User: How does this starting design sit on its target, a death domain-containing protein from Echinacea?

Target: MAGPAEQDFDEILNRVAEDVTNESHIGNLGKALGFRQGPVSNYIKSNFRFGSVTSQGTLQMLRDWNQRTGRTGQGEMLREALIKANLQTVADDHLLTFGLCAPQTLQSTQPQPDPNLFVTENQIMHIARNLLSDFYSPLANALGFQYAEYENIKRKHLLDIKESTLEILHIWKQRSGGEHVVLEGALRQAECGRLAFTYKEA

Starting design: GLSPRQRRYREVRRERFRAARAIGRAVARYLALKKAHRGKLSPEQKQRFYRRMARLSGRYDRLLAELRRLAA

Advisor: The 72-residue minibinder lays two helices against a largely helical patch. From the first, F17 meets target E191, I23 and V27 cover target G185, L31 touches target L143, and Y30 and K34 bond with target E179. From the second, F49, Y50 and M53 gather around target V181, while S57, Y60 and D61 engage target R188. All structures and outcomes here come from computation, not experiment.

User: Does changing G to Q at position 24, M to T at position 53 and D to E at position 61 make binding tighter or looser?

Advisor: Far looser, by prediction, with no reliable placement on the target. Binder G24 grazes target Q189, M53 rests on target V181, and D61 forms a salt bridge with target R188. Any of the substitutions could be responsible. The start remains the working design.

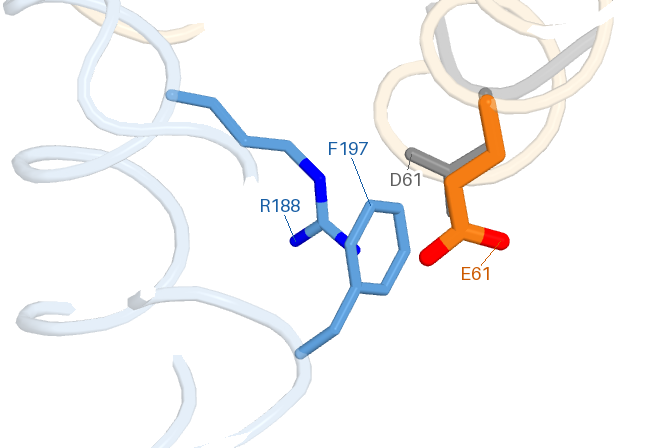
D to E at position 61, with the old side chain gray, the new one orange, and target R188 and F197 blue. Here and below, any dashes link polar atoms that lie close in one sampled model; the text follows the consensus of the predictions, so the two can differ.

User: What happens with K to R at position 34, M to V at position 53 and Y to R at position 60?

Advisor: Predicted binding gets much weaker, and the pose is uncertain. The original residues contact target E179, V181 and R188, respectively. Arginine might repel R188, and valine might fall short of V181, but neither effect is isolated.

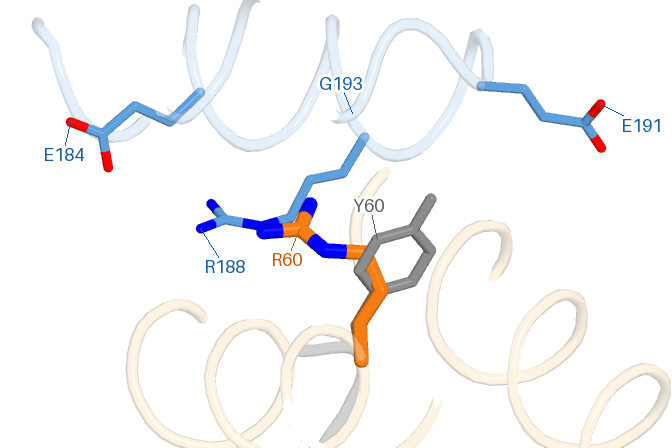
Y to R at position 60, with target E184, R188 and E191.

User: Do F to M at position 49 and Y to D at position 60 weaken binding?

Advisor: Yes, greatly, in the prediction. Binder F49 lies against target V181 and V182, and Y60 against target R188. Losing both rings plausibly removes useful packing, though no dependable pose emerges to show it.

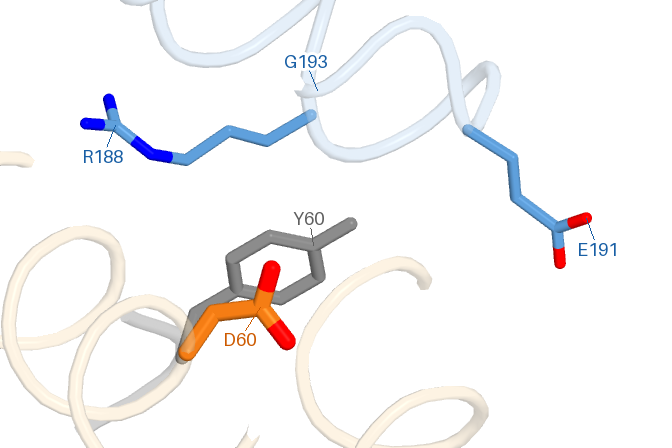
Y to D at position 60, with target R188, E191 and G193.

User: With F to Q at position 17 and R to A at position 51, is binding tighter or looser?

Advisor: Tighter, as modelled, and this becomes the working design. Binder F17 presses against target E191, whereas Q17 only brushes it; position 51 has no lasting contact either way. A polar side chain may suit that acidic neighbour better, but the credit belongs to the pair.

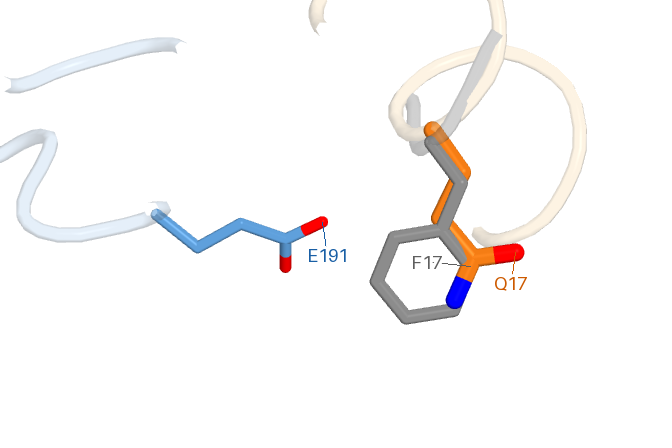
F to Q at position 17, with target E191.

User: What happens with Y to R at position 9?

Advisor: Predicted binding is roughly unchanged. Neither side chain holds a contact with the target, and the working design keeps Y9.

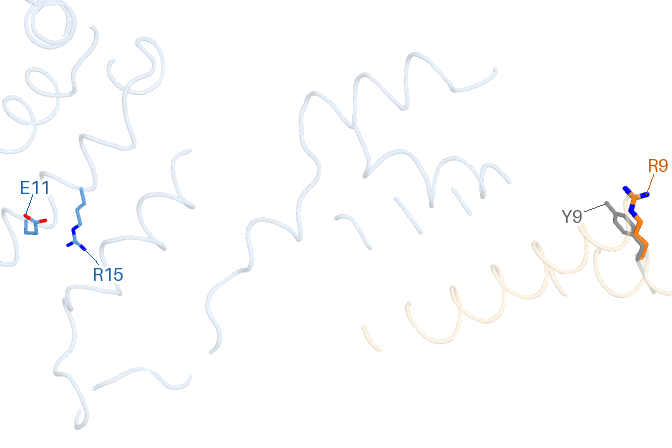
Y to R at position 9, with target E11 and R15.

User: Does G to N at position 24 make a weaker binder?

Advisor: Yes, a far weaker one is predicted, without a convincing pose. Binder G24 lightly touches target Q189. Glycine has no side chain, so it may allow a close approach that asparagine obstructs.

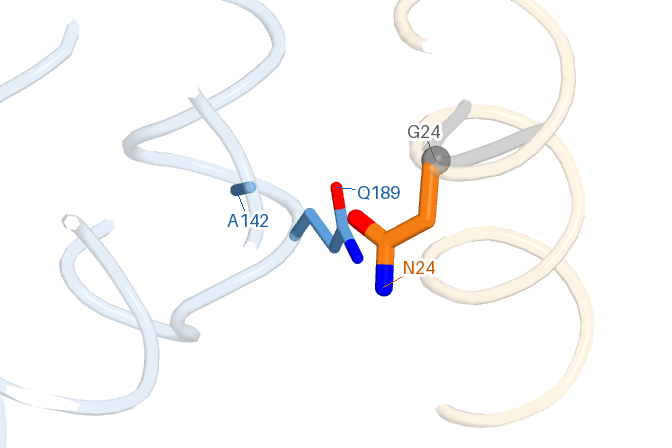
G to N at position 24, with target A142 and Q189.

User: Is binding tighter or looser with R to K at position 16, G to T at position 24 and R to T at position 69?

Advisor: Much looser, computationally, with the placement unresolved. In the working design, R16 forms a salt bridge with target E191, while R69 has no stable contact. Crowding at position 24 would again fit, although the other substitutions may contribute.

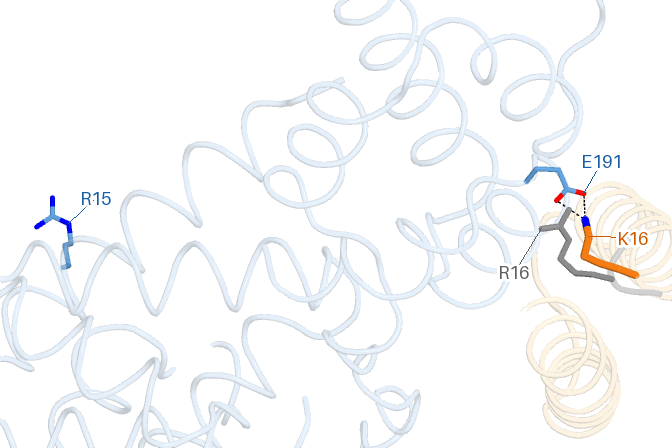
R to K at position 16, with target R15 and E191.

User: What does I to H at position 23 do to binding?

Advisor: It is predicted to weaken sharply, leaving no trustworthy pose. Binder I23 packs against target G185 and R188. Glycine exposes the surface of the target's helix, which probably suits an aliphatic side chain better than a polar ring.

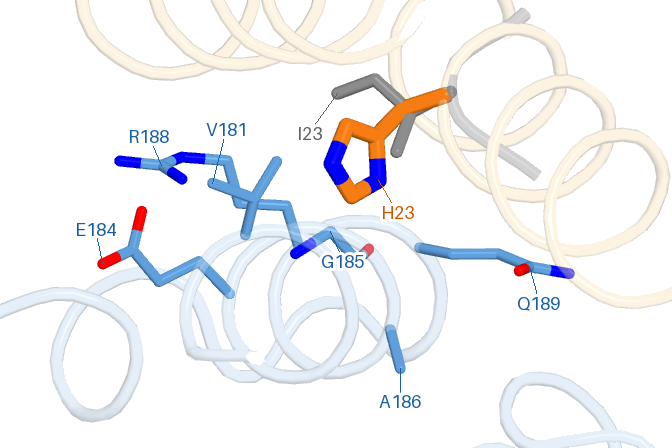
I to H at position 23, with target G185, R188 and their neighbours.

User: Do Q to S at position 17, F to R at position 49 and D to T at position 61 weaken binding?

Advisor: Yes, computed binding is far weaker, and the arrangement is unclear. Binder Q17 has little contact to lose. Likelier causes are a charge facing target V181 and V182, or the loss of D61's salt bridge with target R188.

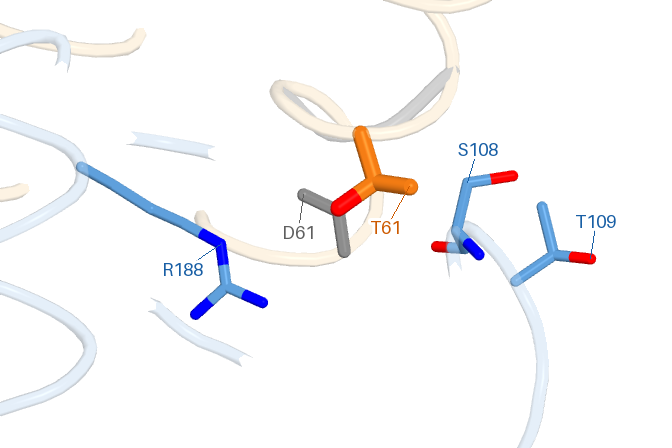
D to T at position 61, with target S108, T109 and R188.

User: Do Q to Y at position 6, V to W at position 27 and Y to R at position 60 tighten or loosen binding?

Advisor: Neither; it is expected to bind about as well, but in a different pose. Binder Y6 gains a contact with target T97. W27 meets target L166, E167 and H170, whereas V27 covers target G185. R60 trades tyrosine's contacts with target R188 for hydrogen bonds to the backbone of target K173 and G177, despite K173's like charge. This says little about what the original site tolerates, and the working design stays.

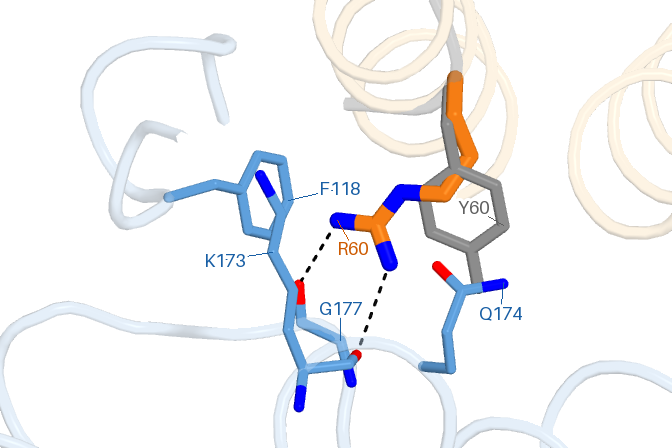
Y to R at position 60, with target F118, K173, Q174 and G177.

User: What happens if we go with K to L at position 34?

Advisor: Predicted binding improves, and L34 joins the working design. Binder K34 forms a salt bridge with target E179 and a hydrogen bond to the backbone of target S176; leucine only skims both. The contacts do not explain the gain. Exposed polar bonds compete with water and may be worth little here, while leucine favors a helix.

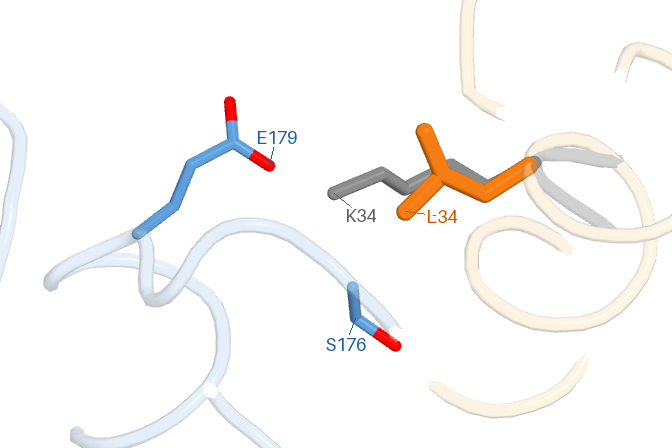
K to L at position 34, with target S176 and E179.

User: Does D to E at position 61, on its own, weaken binding?

Advisor: Yes, the prediction is weaker. Binder E61 keeps the salt bridge with target R188 but loses the contact with target F197. The pose shifts, with binder Y50 gaining packing against target E179 and S57 losing its packing against target R188. The charge is unchanged, so the extra length probably fits less well.

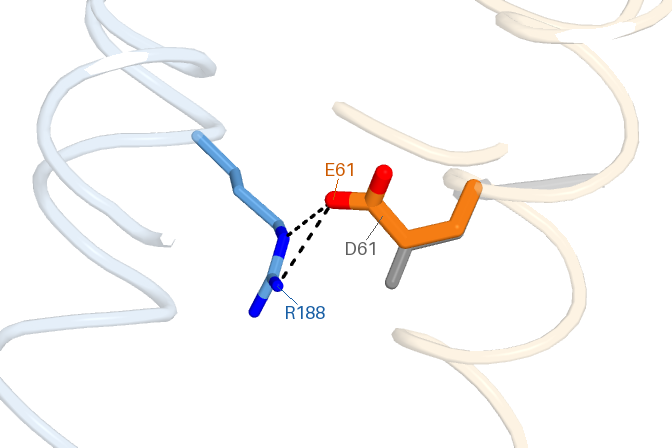
D to E at position 61, with target R188.

User: Is binding tighter or looser with S to N at position 57?

Advisor: Looser, as computed. Both side chains lie against target R188, but only serine makes a hydrogen bond with it. Losing that bond may be the cost in this design.

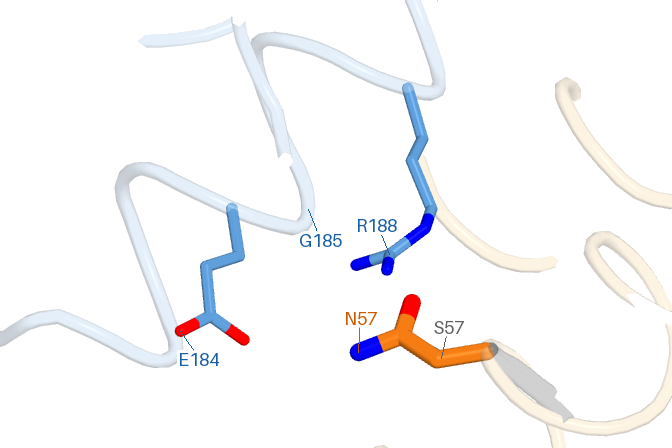
S to N at position 57, with target E184, G185 and R188.

User: What happens with R to P at position 55, S to N at position 57 and L to T at position 67?

Advisor: Modelled binding improves, and all three enter the working design. N57 still lacks the hydrogen bond, and positions 55 and 67 make no steady contact before or after. Elsewhere, binder A20 gains packing against target Q189 and E191, and L31 against target V182, while D61 loses target F197. Since N57 alone is unfavorable, one or both companions seem to compensate. Proline can bend a helix and might adjust the fit, but that is conjecture.

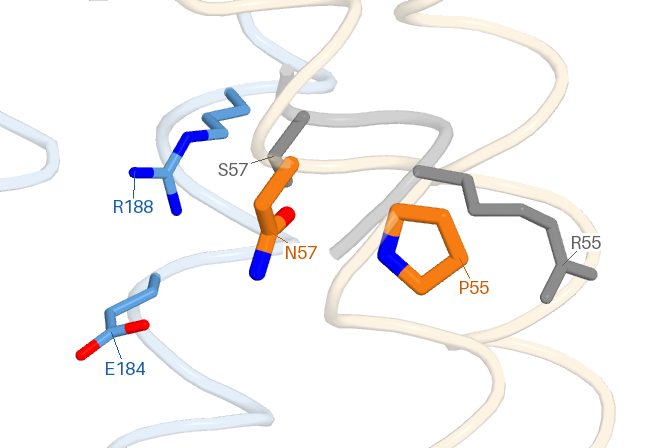
S to N at position 57 and R to P at position 55, with target E184 and R188.

User: Do R to N at position 16 and L to Q at position 41 make a weaker binder?

Advisor: Yes, much weaker by prediction. Binder N16 loses arginine's salt bridge with target E191, and loop residue Q41 gains only a glancing contact with target E179. Binder A20 loses its packing and Y60 its hydrogen bond to target E191, although Y50 and D61 gain packing. The losses cluster around E191, suggesting that R16 helps anchor this region, though it is not changed alone.

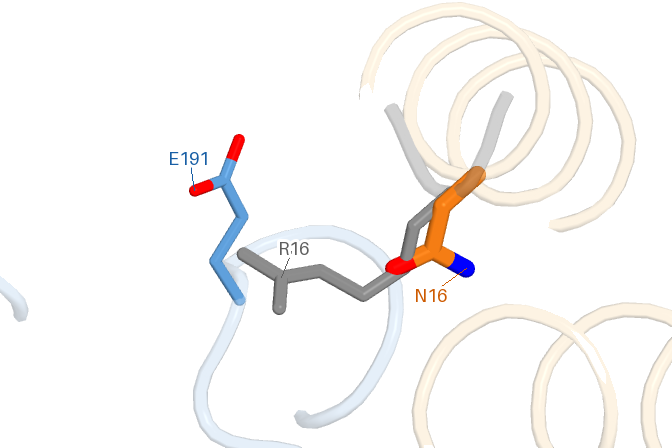
R to N at position 16, with target E191.

User: Is binding tighter or looser with I to V at position 23, L to F at position 31 and S to A at position 42?

Advisor: Far looser, as predicted. Binder V23 keeps target G185 but no longer reaches target R188. F31 adds target G144 to leucine's contacts, and position 42 has no steady partner either way. The pose shifts, and D61 regains target F197. The shorter valine or the bulkier phenylalanine may disturb the fit.

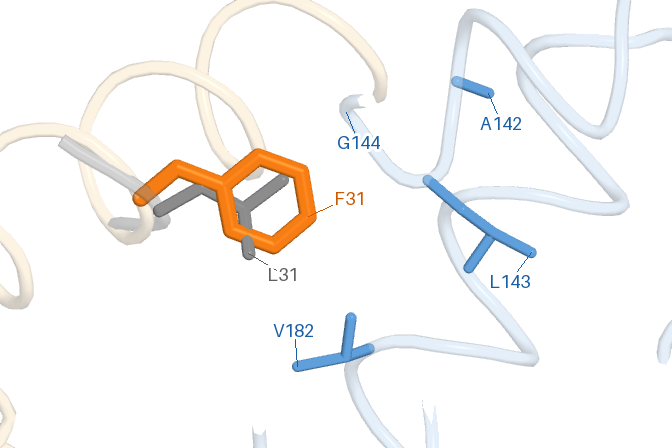
L to F at position 31, with target A142, L143, G144 and V182.

User: Which design is best overall?

Advisor: The working design, with this sequence: GLSPRQRRYREVRRERQRAARAIGRAVARYLALLKAHRGKLSPEQKQRFYARMAPLNGRYDRLLAETRRLAA

It carries F to Q at position 17, K to L at position 34, R to A at position 51, R to P at position 55, S to N at position 57 and L to T at position 67. It is predicted to bind far better than the start, with a confidently modelled interface.

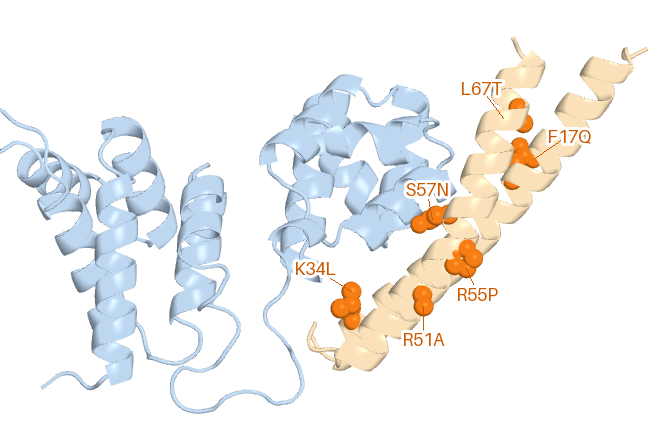
The whole final complex, with the target pale blue, the binder pale orange and the substituted side chains as orange spheres.

User: What does this target want from a binder?

Advisor: The predictions favor a close hydrophobic fit bordered by polar anchors. Binder I23, V27 and L31 supply aliphatic packing over target G185, L143 and V182, while F49 and M53 cover target V181. Binder Y30 and Y50 hydrogen-bond to target E179. A positive R16 pairs with target E191, a short acidic D61 pairs with target R188, and aromatic Y60 contacts both. Binder A20 tucks against target Q189 and E191, and L64 against target G193 and R194.

They also favor glycine at binder position 24 and leucine over lysine at 34; the other retained substitutions are supported only in combination. They disfavor histidine at 23, glutamate at 61 and asparagine at 57 by itself. Less certainly, because several residues change together, they argue against replacing binder R16, F49, M53 or Y60 at this site.